How can a small helical protein hold a surface where oily side chains lie among charges and exposed backbone? The target, the bacterial molybdopterin synthase sulfur carrier subunit, poses this problem across its strands and adjoining loops. A binder must cover the nonpolar surface while compensating the polar groups it separates from water.

Target sequence: MTIRVRYFAALREQMGRAEEQLAFEDLASVADVWKAVCRGKRLPEDVLCAVNMDYAGADTPVKDGDEVAFFPPVTGG

Starting binder, a 90-residue miniprotein: PSAAERVALRAAIRHMRRMDRVFRRYERRLERVLKRKLGESEEDDEELEEELRATAGVSIDNLKETLQRLAIVRRNLKRNLREVEAALAQ

The two are predicted to dock like this:
């Protein structure tokens, strides 16, 4: 399974890259993708997500070839 | 659609409308930041100044790309919303 992950706004700077690919067999959802790229941390509720340019939630399934985008909150509040 | 299906469709519509408002608010916040960074706006308030500090390391190209992606996601959300609304009307 290969998932393309894209980071936007301040998250891109925090991650130090605009995108990356995950080649994992056990990724089931957007939340799993986040844990894989953020050292096991839970997906914050105020991070916005999309799968293949459609709005997605933490429980949205992912499949081989999907693109997952993360948008961090613009401010702390 | 059945009574159970109509309940599910109404719940989906409420959720999609809520998410459209969330994305619209996010998009507007970034647009204000971009205009200030480009010198195209003199808007100034406490929230905007905090956002400018939080995005100080974020490039103009990054902001433009972010806004372009948000516009597509939001357009798709509106399309999907219209489809669910049409399904409920049958």
């Amino acid at each position: 399974m290969t998932i393309r992950v894209r980071y936007f706004a301040a998250l891109r700077e925090q991650m130090g890259r605009a995108e990356e690919q995950l080649a994992f067999e056990d990724l089931a959802s957007v939340a799993d993708v986040w844990k894989a790229v953020c050292r096991g941390k839970r997906l914050p509720e105020d991070v916005l997500c999309a799968v293949n340019m459609d709005y997605a939630g933490a429980d949205t399934p992912v499949k081989d070839g999907d693109e997952v985008a993360f948008f961090p909150p613009v401010t702390g509040g | 659609p059945s009574a159970a299906e109509r309940v599910a469709l109404r719940a989906a519509i409420r959720h999609m409308r809520r998410m459209d408002r969330v994305f619209r608010r996010y998009e507007r916040r970034l647009e204000r930041v971009l205009k200030r960074k480009l010198g195209e706006s003199e808007e100034d308030d406490e929230e905007l100044e905090e956002e400018l500090r939080a995005t100080a390391g974020v490039s103009i190209d990054n902001l433009k790309e972010t806004l372009q992606r948000l516009a597509i996601v939001r357009r798709n959300l509106k399309r999907n919303l219209r489809e669910v609304e049409a399904a409920l009307a049958q």

At the outset, binder helix 1 lies against target L48, Y55 and the stretch from F71 to V74, while helix 3 crosses target F8, M53 and F71. All structures and binding outcomes here are computed predictions, not experimental measurements. Each round makes one substitution in the current lead, the best design up to that point.

## Round 1: R69Y

Binder R69, on helix 3, rests against target F8, M53 and F71. It forms a salt bridge with target E67 but also sits near the positive charge of R6. R69Y is predicted to be a winner for binding, and the variant becomes the current lead.

The tyrosine keeps the three nonpolar partners, adds target R6 and A69, and hydrogen bonds to E67. It probably relieves charge repulsion while still offering E67 a polar partner. Elsewhere, binder M16 and L77 reach target Y55, binder L30 and E51 leave target V74, and binder Y26 loses its hydrogen bond to the backbone of target P72.

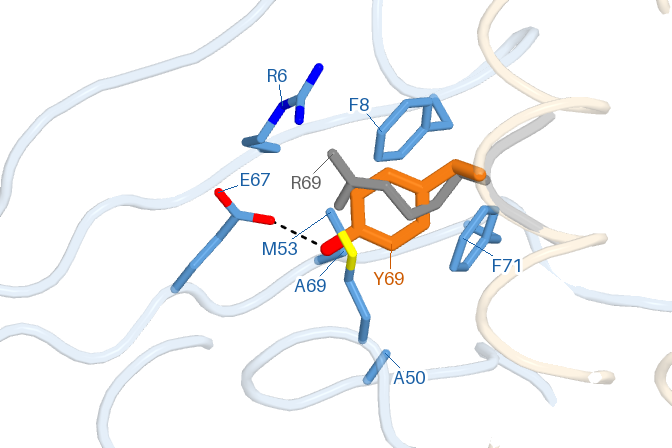
R69Y beside target R6, F8, M53, E67 and F71, with the old side chain gray, the new one orange and target residues blue. These views use one predicted model apiece and draw its polar contacts as dashes; the text follows the consensus of the predictions, so the two can differ.

## Round 2: M16Y

In the current lead, M16 on binder helix 1 touches target Y55. In the model, M16Y leaves binding essentially unchanged, so methionine stays.

The new ring only grazes Y55, while a salt bridge appears between binder R79 and target D54. These changes may offset each other, or both may matter little.

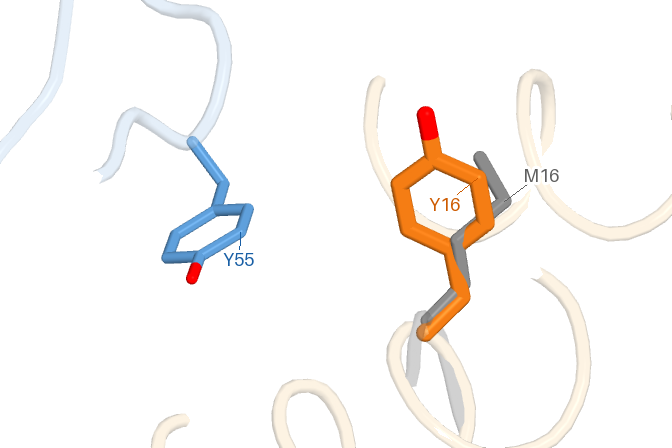
M16Y near target Y55.

## Round 3: Y69E

Binder Y69 covers the patch around target F8, M53 and F71 and hydrogen bonds to E67. Carrying Y69E, the binder is predicted to be severely impaired relative to the current lead, which keeps its tyrosine.

Glutamate forms a salt bridge with target R6 and still touches the nonpolar trio, but it brings negative charge close to E67. Contact with target A69 disappears, as do the contacts of binder M16 and L77 with target Y55. With opposite charges flanking this position, a charged side chain of either sign seems to attract one neighbor and repel the other.

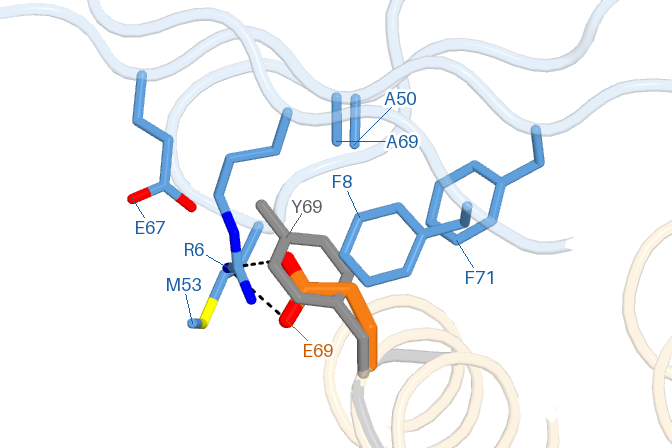
Y69E among target R6, F8, M53, E67 and F71.

## Round 4: T66V

Binder T66, on helix 3, nestles against target F8 and F71 and hydrogen bonds to the backbone of A9. Given T66V, the variant is expected to fall far short of the current lead, and it is set aside.

Valine has nearly the same shape and touches both rings, but a methyl group replaces the hydroxyl, removing the bond to A9. The likely cost is a backbone group covered without a partner. Binder Y26 regains its bond to target P72, which does not make up the loss.

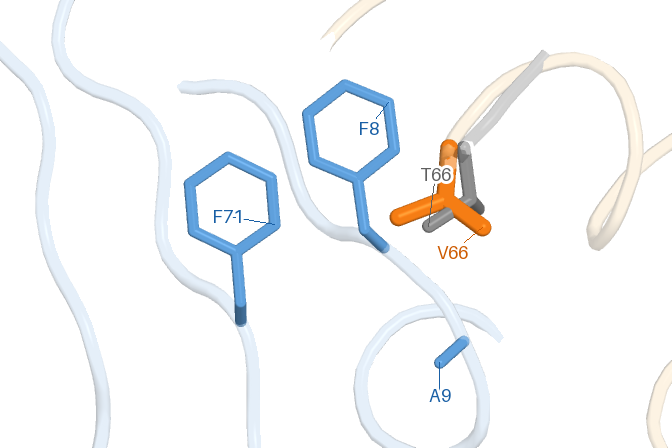
T66V beside target F8, A9 and F71.

## Round 5: E51D

Binder E51, on helix 2, has no stable contact with the target in the current lead. The model suggests that E51D leaves affinity higher than before, so it is carried forward alongside R69Y.

Aspartate, with the same charge but one methylene fewer, touches target V74. Binder R29 also meets V74, while binder Y26 gains target P73 and recovers its hydrogen bond to P72. The benefit may come from better seating of this whole target loop.

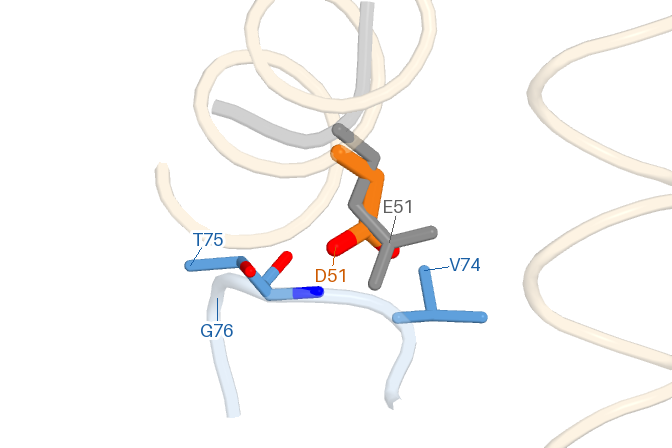
E51D near target V74, T75 and G76.

## Round 6: R24K

Binder R24 lies on helix 1 and makes no lasting target contact. The R24K form is predicted to grip the target about as tightly as the current lead and is not adopted.

Lysine finds no partner either. Exchanging one positive side chain for another outside the interface presumably changes little that the target encounters.

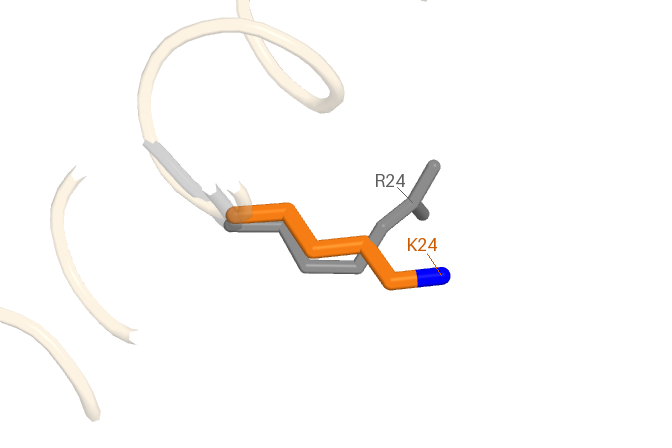
R24K, with no target residue near enough to be drawn.

## Round 7: E65W

Binder E65, on helix 3, forms a salt bridge with target R12. E65W comes out neutral for predicted binding, and glutamate remains.

Tryptophan gives up the salt bridge and leans on target F8, while binder N62 loses its packing against R12. New nonpolar contact may roughly repay what is lost.

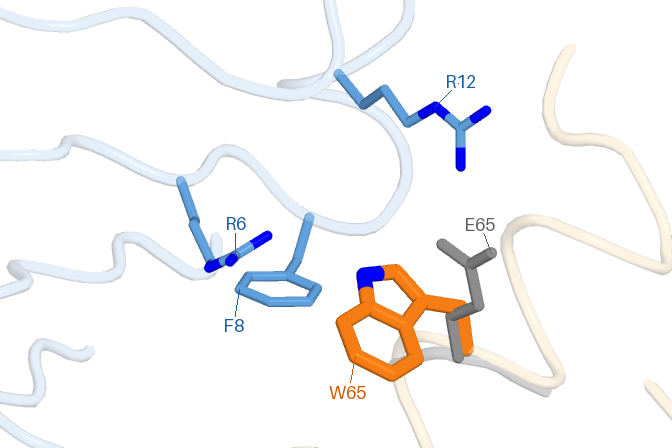
E65W with target R6, F8 and R12.

## Round 8: L30I

Binder L30, on helix 1, touches target V74 in the current lead. L30I makes no appreciable difference to computed binding, so the lead stands.

Isoleucine touches the same valine. This contact apparently tolerates either branching pattern in a nonpolar side chain of this size.

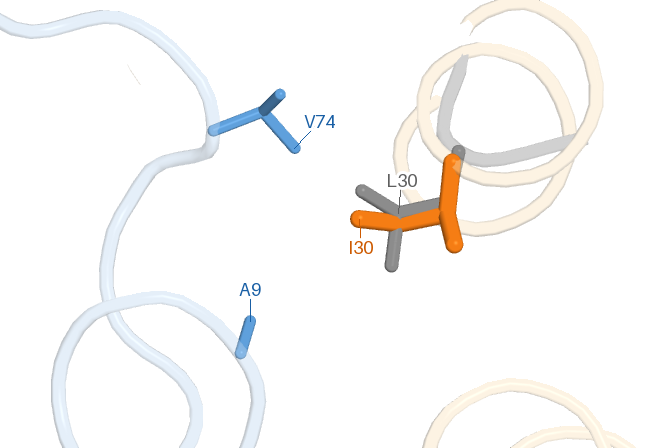
L30I near target A9 and V74.

## Round 9: T66I

Binder T66 joins packing against target F8 and F71 to a hydrogen bond with the A9 backbone. With T66I, modelled binding is greatly impaired, and threonine is retained.

Isoleucine keeps only F8. Binder N62 also loses its hydrogen bond and packing with target A9, and binder V58 leaves target A10. Besides lacking a hydroxyl, the larger side chain may push its neighbors away from this part of the target.

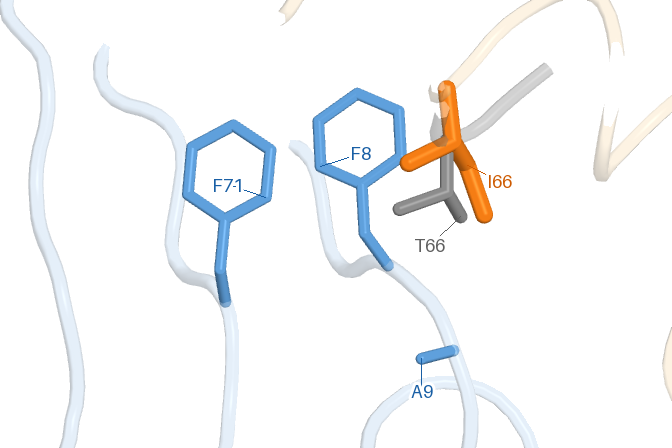
T66I beside target F8, A9 and F71.

## Round 10: N62E

Binder N62, on helix 3, touches target A9 and R12 and hydrogen bonds to both the A9 backbone and E13. The N62E variant is expected to bind less well than the current lead and is dropped.

Glutamate gains a salt bridge with R12 but loses both hydrogen bonds, and binder T66 loses its own bond to A9. An amide can donate and accept hydrogen bonds, whereas a carboxylate only accepts them. One charge pair seems a poor exchange for this network.

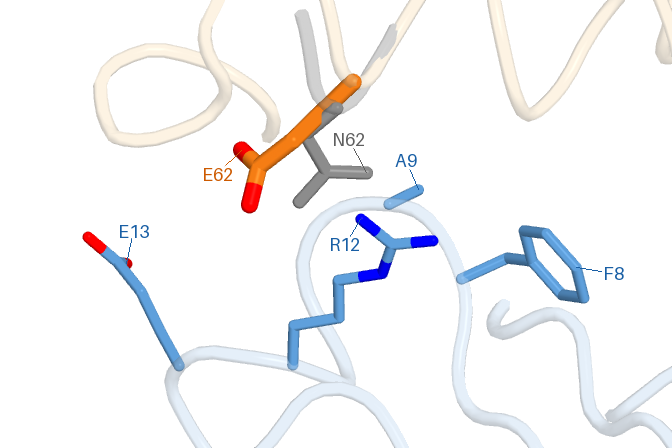
N62E with target F8, A9, R12 and E13.

## Round 11: A87R

Binder A87 sits near the end of helix 3, with no persistent target contact. According to the model, A87R leaves affinity about where it was, and alanine stays.

Despite its length, arginine does not engage the target, so its added charge probably has little to act on.

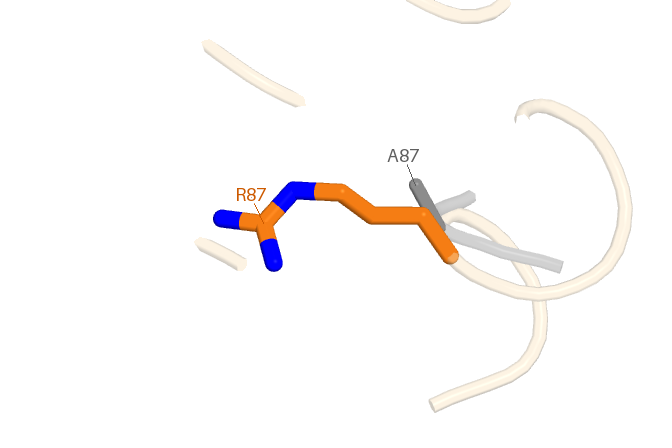
A87R, with no target residue within drawing range.

## Round 12: Y69L

Binder Y69 now touches target R6, F8, M53, E67, A69 and F71, and still hydrogen bonds to E67. The Y69L form is predicted to hold the target less tightly, so tyrosine remains.

Leucine preserves contact with F8, M53 and F71 but loses the rest, and a new hydrogen bond from binder R29 to target T75 does not compensate. Nonpolar packing appears to be only part of tyrosine's contribution, with its reach and hydroxyl supplying more. The penalty is milder than for glutamate, plausibly because leucine brings no charge conflict.

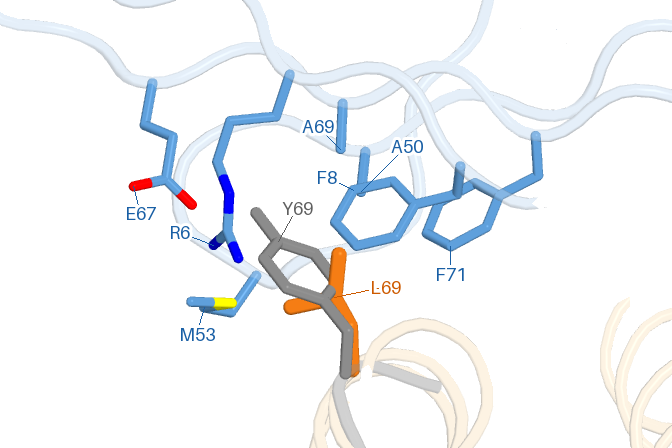
Y69L among target R6, F8, M53, E67, A69 and F71.

## Round 13: I72F

Binder I72, on helix 3, lies against target M53. The prediction rates I72F as neutral for binding, and it is not carried forward.

Phenylalanine touches the same methionine and finds no further partner. There seems to be room for a ring here, but little reward for one.

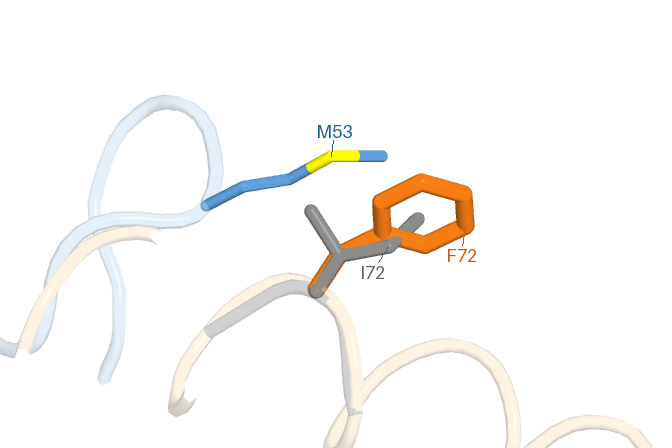
I72F beside target M53.

## Round 14: T66W

The small binder residue T66 sits against target F8 and F71 while bonding to the A9 backbone. T66W sharply weakens predicted binding, and the current lead is kept.

Tryptophan touches F8, A9 and F71 but lacks that hydrogen bond. Binder Y26, R29 and V58 lose contact with target P73, V74 and A10, respectively, although binder N62 gains a hydrogen bond to target R12. Bulk may disturb the fit, but valine, isoleucine and tryptophan all lose the bond to A9, making that the likeliest common cause.

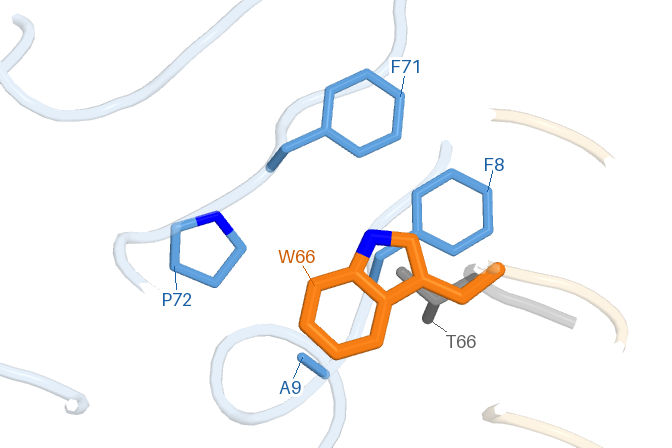
T66W with target F8, A9, F71 and P72.

## Round 15: D51S

Binder D51 rests against target V74. Carrying D51S, the binder is about unchanged in predicted binding, so aspartate stays.

Serine only brushes target V74 and T75. Binder A54 loses its contact with T75, and binder Y69 its contact with target R6. The contacts do not explain why these losses are tolerated. Since serine matches aspartate and aspartate surpasses glutamate, shortness may matter more here than charge.

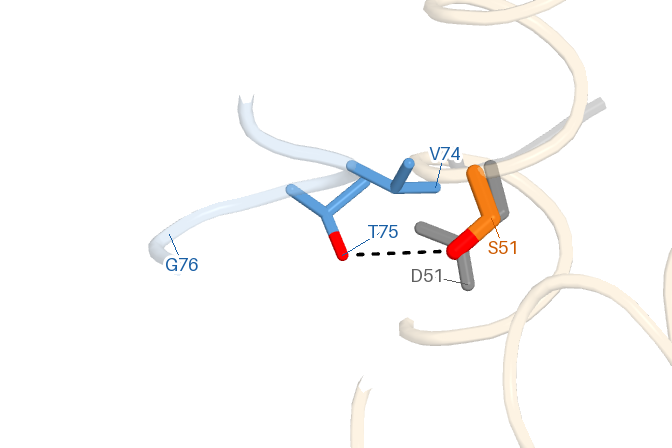
D51S near target V74, T75 and G76.

## Round 16: R29L

Binder R29, on helix 1, also lies against target V74. Given R29L, the variant is expected to trail the current lead in binding, and arginine is retained.

Leucine still touches V74, while binder A54 loses target T75. That contact also disappears with D51S at no evident cost, so it cannot readily explain the result. Arginine's length or charge may suit the nearby end of the target chain, but this is conjecture.

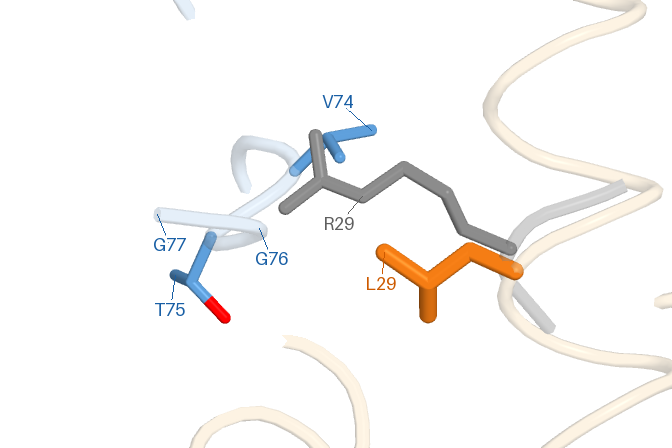
R29L beside target V74, T75, G76 and G77.

## Round 17: E83A

Binder E83, late in helix 3, has no regular partner on the target. Computed affinity after E83A stays about level, and the substitution is not kept.

Alanine likewise makes no stable contact, suggesting that the charge here contributes little to recognition.

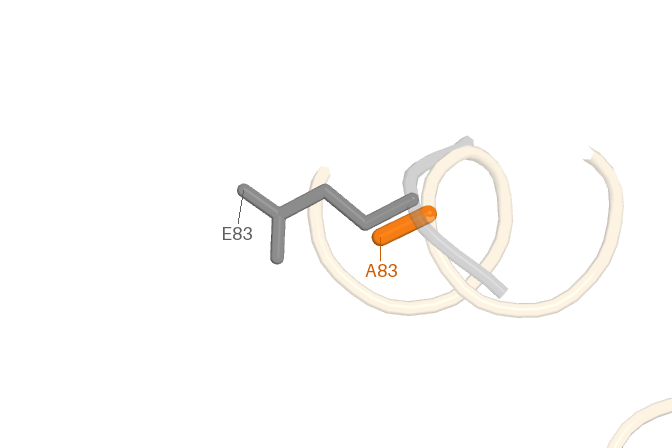
E83A, with no target residue close enough to appear.

## The final design

The best design overall carries R69Y and E51D. It is predicted to bind far better than the starting design, and its interface is modelled with confidence.

Final sequence: PSAAERVALRAAIRHMRRMDRVFRRYERRLERVLKRKLGESEEDDEELEEDLRATAGVSIDNLKETLQYLAIVRRNLKRNLREVEAALAQ

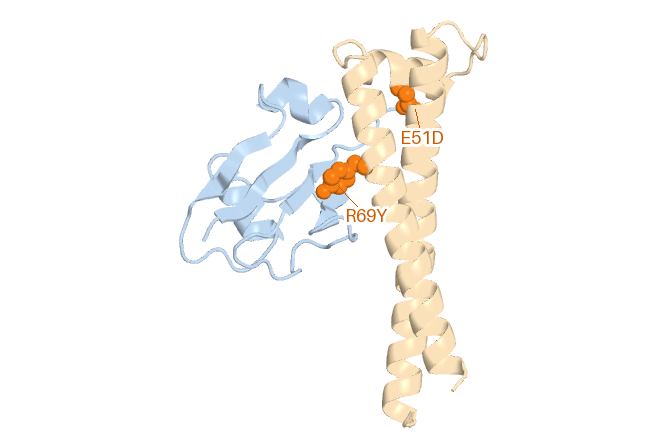
The final complex, with the target pale blue, the binder pale orange and the substituted side chains Y69 and D51 as orange spheres.

## What this target wants

The predictions favor a helix that covers target F8, M53 and F71 while placing uncharged hydrogen bonding groups along that patch. Binder position 66 is the most demanding of those tested, favoring threonine, whose hydroxyl reaches the backbone of target A9. Position 62 favors asparagine, which links that backbone with target E13. Position 69 favors tyrosine, which spans the patch and bonds to target E67 without repelling R6.

At the target loop from P72 to T75, the predictions favor a short side chain at binder position 51 and arginine over leucine at 29. Binder Y26 also holds this loop, and binder M19, V22, F23, L70 and V73 supply nonpolar packing on target L48, Y55 and F71, though these positions are untested. The substitutions tried at binder positions 16, 30, 65 and 72, and outside the interface at 24, 83 and 87, bring no predicted gain.

The models argue against nonpolar or bulky replacements at binder position 66, a charge or a shorter aliphatic side chain at 69, and trading the hydrogen bonds of position 62 for a salt bridge.